# Side-chain chemistry at a nanobody interface with an HdeA/HdeB family protein

A largely helical surface that mixes aromatic rings with charged side chains poses a chemical problem: a binder must cover the nonpolar groups without leaving their polar neighbours deprived of both water and partners. The site examined here, on an HdeA/HdeB family protein from Alphaproteobacteria, was of this kind.

Target sequence: MKLVIAICCTTMLVTCQEAAAATPALSAVDFSTMSCEQFWQRTPASDRGPFLFWLSGYFGHKKSSPVLDPASFTEKTKALADYCAKQPGDNVLSAAEKAFSD

Starting nanobody sequence: QWQLVESGGGLVQAGGSLRLSCTASGFTGGIIITGWYRQTAGNEREWVAFIFNGGTTNYADSVKGRFTISRDNAKNTVYLQMNSLKPEDTAVYYCAADVIYVRRGLIQFAEYWGQGTPVTVSS

Predicted structure:
């Protein structure tokens, strides 16, 4: 017997044909496949902030720096946005590497 | 407390033009992007045009060459000039701004939306 109905109305689902009644499933975000346009124009701002913090930490780890300087972070975020505005098809992970690396 | 207010929507014949305005009140800076979205009944909002802090502009393919976004910093206003309007441009148009600023030592991200201004393009 199928139990897909219960899954579509609850929390567990990889794919959901009856998502109309269920909370949308969370999916992993892979920044290596996300374009600048997808990040800045197609992603809700409520997600972009956390994503920017994550990317800043990801590249901070690569240079062994646990420091978060609010002024520097803000400047680098604006630089990332300006780069992405000119290169909307570019990969956002590569763009972020340029902005958040010293 | 800052807000975004749209104006300039209305009814227009196909081939006509409208200019939408989005004025920020109480705004003091920290904008990354200001732009326009549109939404038809029963559909998700779709982006239309953005202007970035550095002045670079981007357009959705469906409006390139017909719409122009511009900014007047002295008035805290962003404009969307819509030319060669088509019936498929009929929608409610929303202004939105992404803002980053520091308050009490904490980094803040916020997205602010206007109330929407209806545009109807009759054939």
């Amino acid at each position: 017997m199928k139990l897909v109905i219960a899954i579509c109305c609850t929390t567990m689902l990889v794919t959901c044909q009856e998502a109309a009644a269920a909370t949308p499933a969370l999916s992993a975000v892979d920044f290596s496949t996300m374009s600048c346009e997808q990040f800045w124009q197609r992603t809700p701002a409520s997600d972009r902030g956390p994503f920017l913090f994550w990317l800043s930490g990801y590249f901070g780890h690569k240079k062994s720096s646990p420091v978060l300087d609010p002024a520097s972070f803000t400047e680098k975020t604006k630089a990332l946005a300006d780069y992405c505005a000119k290169q909307p098809g570019d990969n956002v992970l590569s763009a972020a590497e340029k902005a958040f690396s010293d | 407390q800052w807000q975004l207010v749209e104006s300039g929507g209305g009814l227009v014949q196909a081939g006509g033009s409208l200019r939408l305005s989005c004025t920020a009140s109480g705004f003091t800076g920290g904008i990354i992007i200001t732009g326009w979205y549109r939404q038809t009944a029963g559909n998700e909002r779709e982006w239309v045009a953005f202007i970035f802090n550095g002045g670079t502009t981007n357009y959705a393919d469906s409006v390139k060459g017909r719409f122009t976004i511009s900014r007047d910093n002295a008035k805290n206003t962003v404009y969307l000039q819509m030319n060669s309007l088509k019936p498929e441009d009929t929608a409610v148009y929303y202004c939105a701004a992404d803002v980053i600023y520091v308050r009490r030592g904490l980094i803040q991200f916020a997205e602010y939306w206007g109330q929407g201004t209806p545009v109807t393009v009759s054939s």

All structures and changes in binding were computed, not measured. Residues were numbered sequentially along each chain, without an antibody scheme. Each mutant was made from, and compared with, the best design up to that point, termed the baseline.

## CDR3 and its partners in CDR1 and CDR2

Phe50Tyr/Asp98Tyr/Phe109Asn was predicted to weaken binding. In the starting binder, Phe50 rested on target Gln41, Asp98 formed a salt bridge with target Arg48, and Phe109 lay among target Gly49, Leu52, Phe53 and Phe73. The mutant could not be placed reliably, so its contacts were unknown. A small amide probably suited that nonpolar patch poorly, although the three replacements could not be separated here.

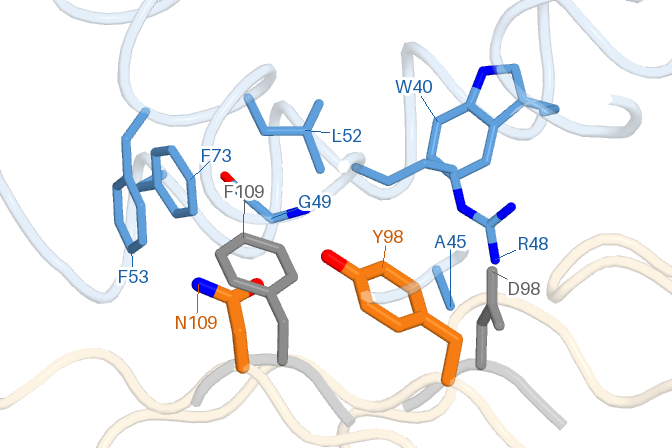
Phe109Asn and Asp98Tyr near target Arg48, Leu52, Phe53 and Phe73, with old side chains in gray, new ones in orange and target residues in blue. Dashes in these pictures mark polar contacts in a single prediction; the description keeps to bonds found in a majority of the models.

Against the baseline, Ile32Leu/Asn53Tyr/Phe109Ser was expected to be much the weaker binder. Binder Ile32 had contacted target Trp40, while Asn53 had only grazed target Lys78 and Asp82. Again no dependable complex emerged. Both this mutant and the previous one exchanged the Phe109 ring for a small polar group, which suggested a shared cause without establishing it.

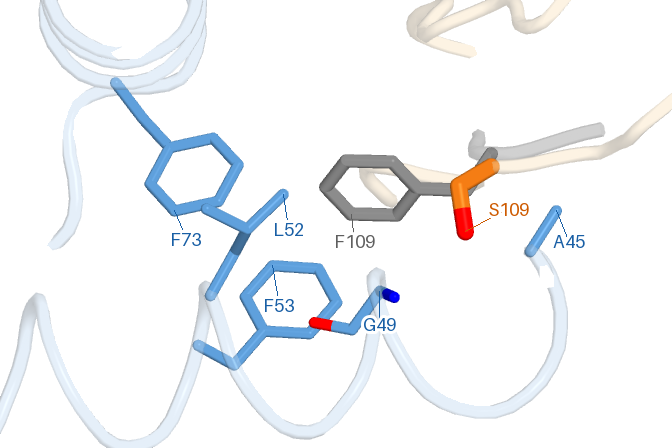
Phe109Ser beside target Gly49, Leu52, Phe53 and Phe73.

Predicted affinity for Asn53Ser went up. Where asparagine had made only glancing contact, this CDR2 serine settled against target Lys78 and hydrogen-bonded to target Asp82. The shorter side chain apparently placed its hydroxyl at a suitable distance from the carboxylate. This mutant became the baseline.

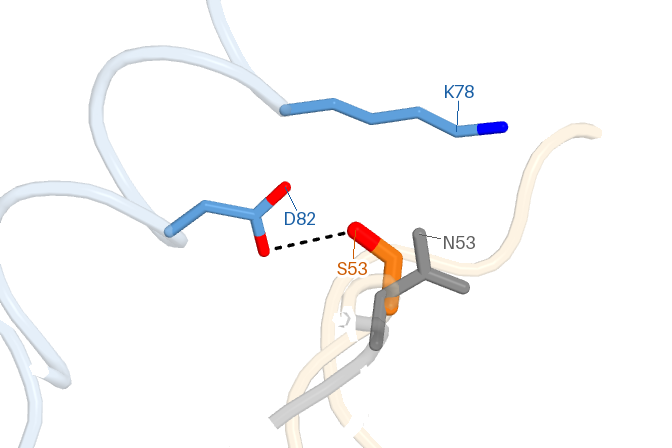
Asn53Ser with target Lys78 and Asp82.

When Ser53Glu/Ile100Tyr/Ile107Glu was modelled, it fell far short of the baseline. In CDR3, Ile100 had covered target Phe73, Thr74 and Thr77, and Ile107 had nestled among target Phe53, Leu68, Pro70 and Phe73. No trustworthy arrangement was obtained for the mutant. Glutamate plausibly repelled target Asp82 from position 53 and was costly to bury at position 107, while tyrosine added bulk, but their individual effects were unresolved.

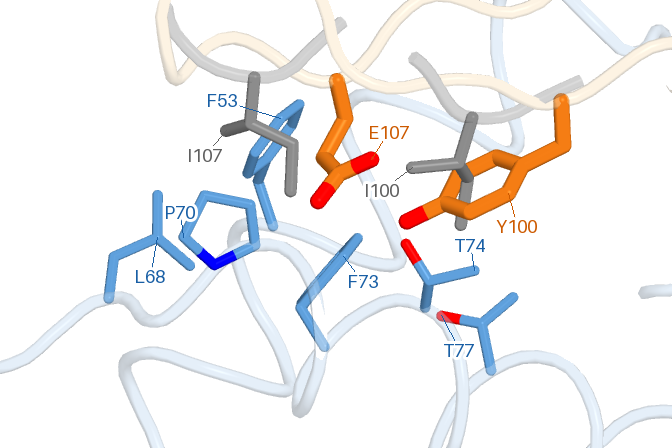
Ile100Tyr and Ile107Glu among target Phe53, Leu68, Pro70, Phe73, Thr74 and Thr77.

## Polar and nonpolar positions across the loops

The computed effect of Asn58Tyr was a large fall in affinity. In the baseline, this CDR2 amide hydrogen-bonded to target Gln41 and to the backbone of target Ala85. The mutant's binding geometry was uncertain, but a long, rigid phenol probably could neither fit the same space nor reproduce those bonds.

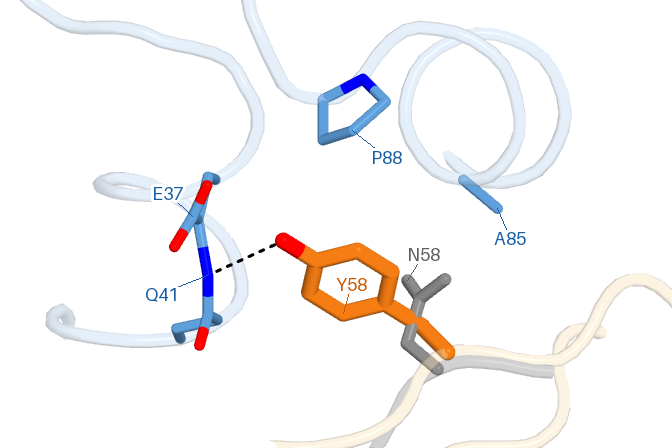
Asn58Tyr near target Glu37, Gln41, Ala85 and Pro88.

Ile32Gln greatly weakened predicted binding. This CDR1 isoleucine lay against target Trp40, Thr77 and Lys78 in the baseline, whereas the glutamine mutant had no well-defined placement. The indole ring and nearby aliphatic groups presumably favored a branched hydrocarbon over a flexible amide that needed hydrogen-bond partners.

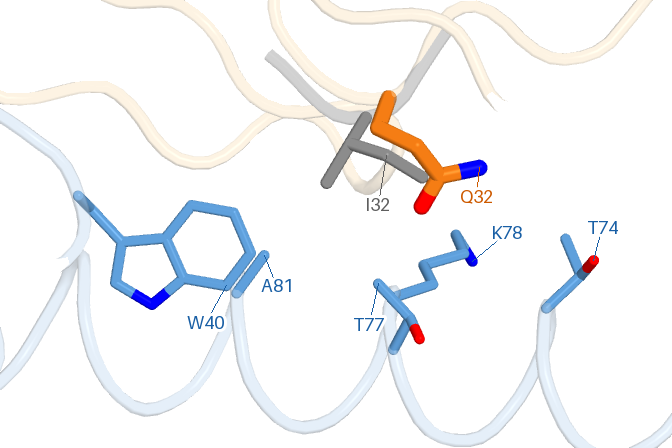
Ile32Gln beside target Trp40, Thr77 and Lys78.

Relative to the baseline, Gln108Asp was predicted to be the weaker binder. The CDR3 glutamine had no persistent contact with the target, and aspartate merely brushed target Phe53, so the contacts did not explain the loss. A charge between binder Ile107 and Phe109 may have disturbed the loop that presented them.

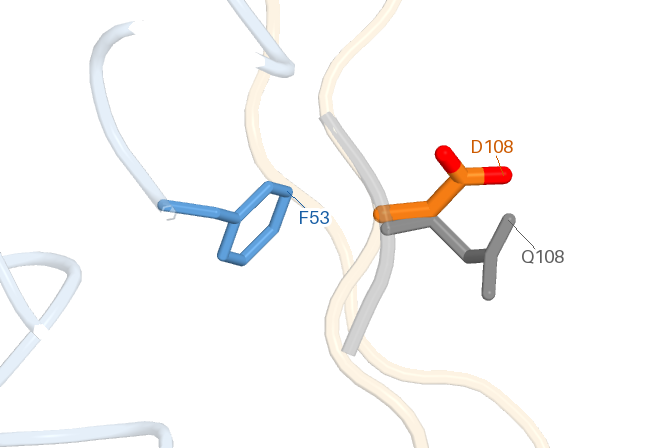
Gln108Asp with target Phe53.

## The target helix bearing Lys78 and Asp82

Computed affinity for Gly54Tyr went down. The CDR2 glycine had bonded to target Asp82 through its backbone. Tyrosine instead leaned on target Lys78 and Asp82 and hydrogen-bonded to target Glu75. Binder Thr56 gained a bond to Asp82, but binder Ser53 lost its own. The ring's new contacts evidently did not repay the rearrangement of this turn.

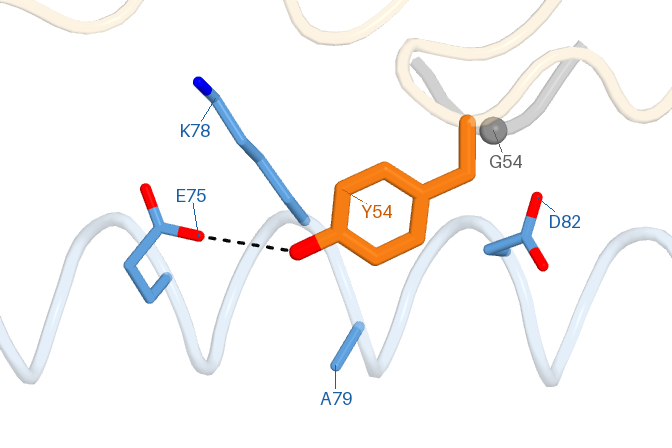
Gly54Tyr near target Glu75, Lys78 and Asp82.

Gly30Asp/Ile33Thr/Thr56Ser outperformed the baseline in the predictions. Binder Gly30 had scarcely reached target Thr74, whereas Asp30 contacted target Thr74 and Lys78 and formed a salt bridge with the lysine. Thr33 kept the contact that isoleucine had made with target Trp40, and Ser56 largely withdrew from target Ala85 and Lys86. Elsewhere, framework Trp47 gained contact with target Glu37, and binder Asn58 lost its hydrogen bonds. The new ion pair was a plausible source of the gain, although no mutant isolated it. All three replacements were carried forward with Ser53.

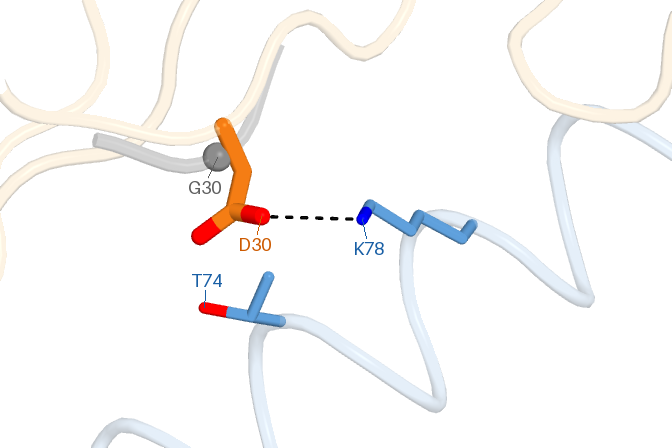
Gly30Asp with target Thr74 and Lys78.

## Around target Trp40 and Arg48

The modelled consequence of Asp98Ser was lower affinity. The salt bridge from CDR3 to target Arg48 became a hydrogen bond, and binder Ile32 and Ile100 both lost contact with target Thr77. Binder Phe109 shifted from target Arg48 toward Phe53 and Phe73, and binder Asn58 regained its bond to the target Ala85 backbone. Serine seemingly gave up the charge pairing while offering too little surface in exchange.

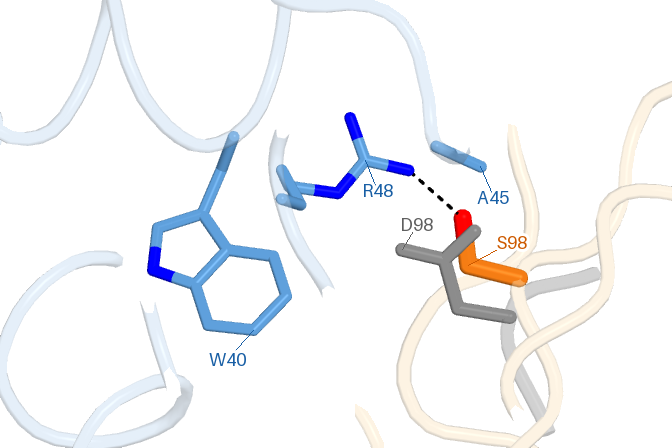
Asp98Ser near target Trp40, Ala45 and Arg48.

Ile32Tyr was predicted to weaken binding severely. Tyrosine still touched target Trp40 but lacked the isoleucine's contacts with target Thr77 and Lys78. Binder Asp30 also left target Thr74, and Phe109 again traded target Arg48 for Phe53 and Phe73. Together with the glutamine result, this suggested that position 32 required a compact aliphatic shape.

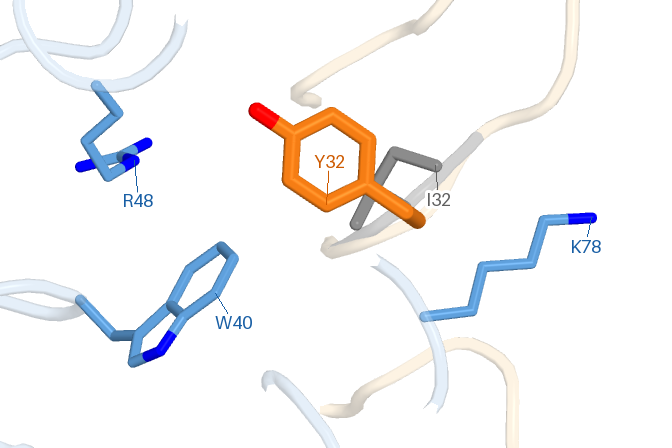
Ile32Tyr near target Trp40, Arg48 and Lys78, with the old binder superimposed on the new pose.

Compared with the baseline, Phe50Tyr was expected to bind less well. Phenylalanine had contacted target Gln41; tyrosine kept that contact, reached target Trp40 and hydrogen-bonded to its backbone. However, binder Trp47 lost contact with target Glu37. The added bond may not have covered the cost of desolvating a hydroxyl and disturbing a neighbour.

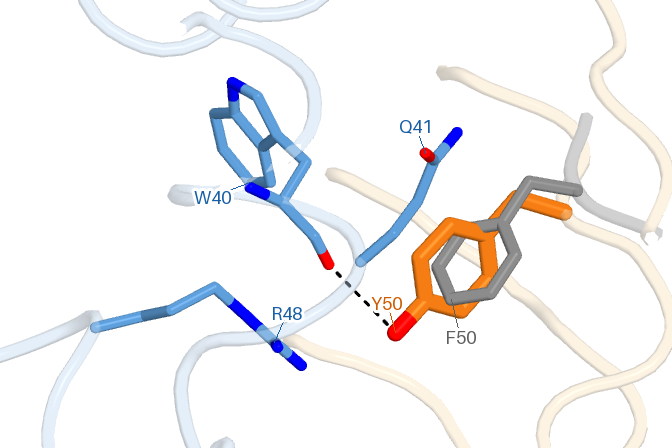
Phe50Tyr beside target Trp40, Gln41 and Arg48.

Predicted affinity for Phe52Trp dropped sharply. Both rings lay against target Trp40, Ala81 and Ala85. Binder Asn58 recovered its bond to the Ala85 backbone, while Val102 in CDR3 parted from target Pro70. These modest differences did not account for so large a loss, although the bigger indole may have altered how the whole nanobody sat.

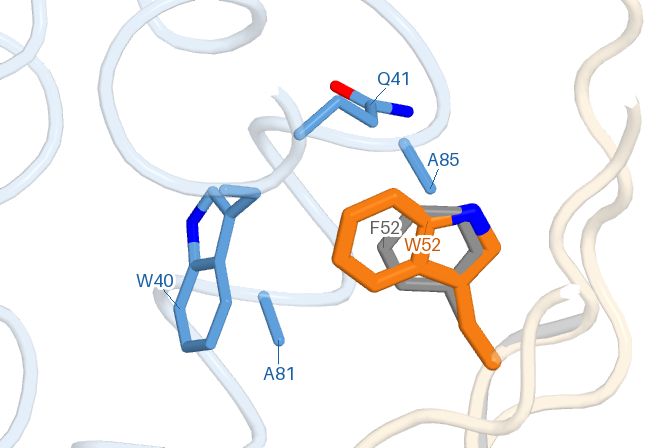
Phe52Trp among target Trp40, Ala81 and Ala85, with the old binder superimposed on the new pose.

## Positions facing target Asp82, Gln41 and Arg48

On modelling, Gly54Lys performed about as well as the baseline, which was retained. Lysine rested against target Asp82 in place of the glycine's backbone hydrogen bond, but formed no salt bridge. A flexible, positive chain was perhaps easier to accommodate beside this acid than the rigid tyrosine had been.

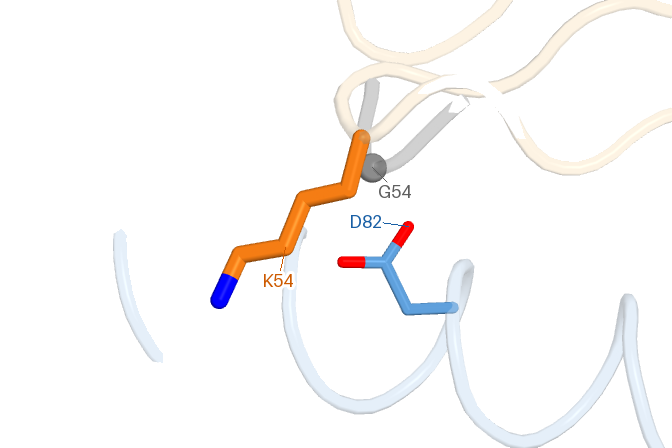
Gly54Lys with target Asp82.

The effect of Phe50Asp was to lower computed affinity. A hydrogen bond to target Gln41 replaced the ring's packing, and binder Asn58 regained its bond to the target Ala85 backbone. As with tyrosine, binder Trp47 lost contact with target Glu37. Both results suggested that a plain nonpolar ring, perhaps by supporting Trp47, was worth more here than an added hydrogen bond.

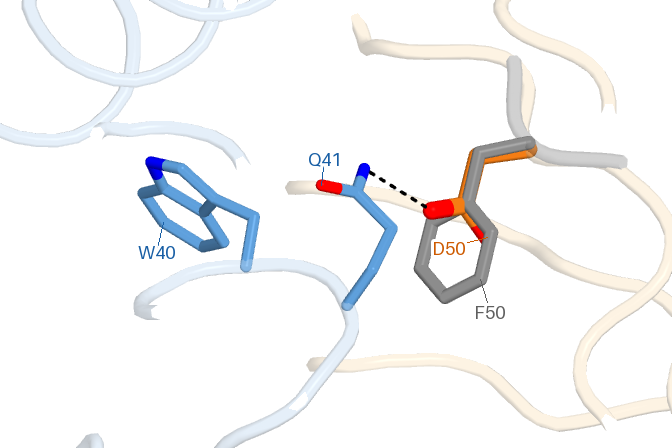
Phe50Asp beside target Trp40 and Gln41.

Asp98Phe improved predicted binding. The salt bridge to target Arg48 disappeared, but the ring packed against target Trp40, Ala45, Arg48 and Leu52. Binder Trp47 gained a hydrogen bond to target Glu37, as did Asn58 to the target Ala85 backbone. Binder Phe109 exchanged target Arg48 for Phe53, while Ile100 lost target Phe73 and Thr74. Arginine offers methylene groups and a flat face as well as a charge, and burying these with the adjacent nonpolar residues probably outweighed the ion pair, a compensation that serine could not provide. The replacement was kept.

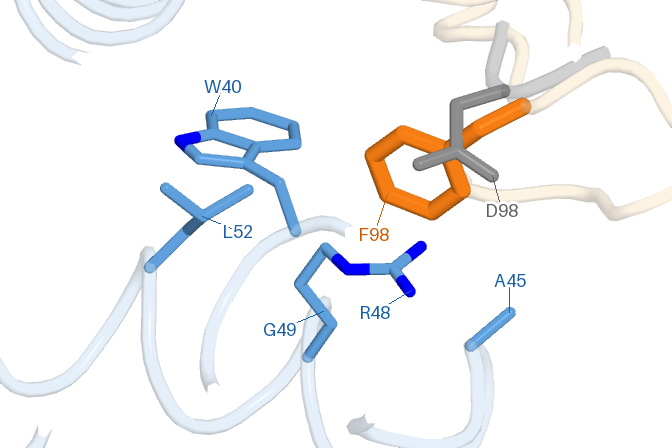
Asp98Phe among target Trp40, Ala45, Arg48 and Leu52.

## The interface as a whole

The best design overall combined Gly30Asp/Ile33Thr/Asn53Ser/Thr56Ser/Asp98Phe. It was predicted to bind far better than the starting nanobody, and its interface was modelled with confidence.

Final nanobody sequence: QWQLVESGGGLVQAGGSLRLSCTASGFTGDIITTGWYRQTAGNEREWVAFIFSGGSTNYADSVKGRFTISRDNAKNTVYLQMNSLKPEDTAVYYCAAFVIYVRRGLIQFAEYWGQGTPVTVSS

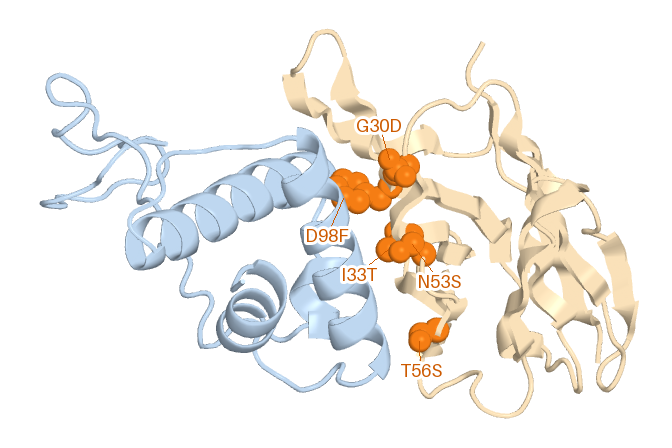
The whole final complex, with the target in pale blue, the binder in pale orange and side chains that differ from the start as orange spheres.

The predictions favored a nonpolar centre. Around target Trp40, the binder did best with aliphatic Ile32 and with phenylalanine at positions 52 and 98, while Phe50 covered target Gln41. Binder Ile107 and Phe109 occupied the patch around target Phe53 and Phe73, flanked by Ile100 and Val102. The case for hydrophobic residues at 100, 107 and 109 rested on contacts and combined replacements, and Val102 was never varied.

At the margins, the models favored short polar side chains on the binder: serine at 53 near target Asp82, asparagine at 58 for target Gln41 and Ala85, and possibly aspartate at 30 opposite target Lys78. Binder Trp47 and Glu111, both unvaried, paired with target Glu37 and Arg48, respectively. Position 54 accepted glycine or lysine.

The predictions argued against larger rings at binder positions 32, 52, 54 and 58, polar groups at 32 and 50, serine at 98 and aspartate at 108, and probably against polar residues at 107 and 109. In general, they favored a new hydrogen bond only where the surrounding packing and bonds could accommodate it.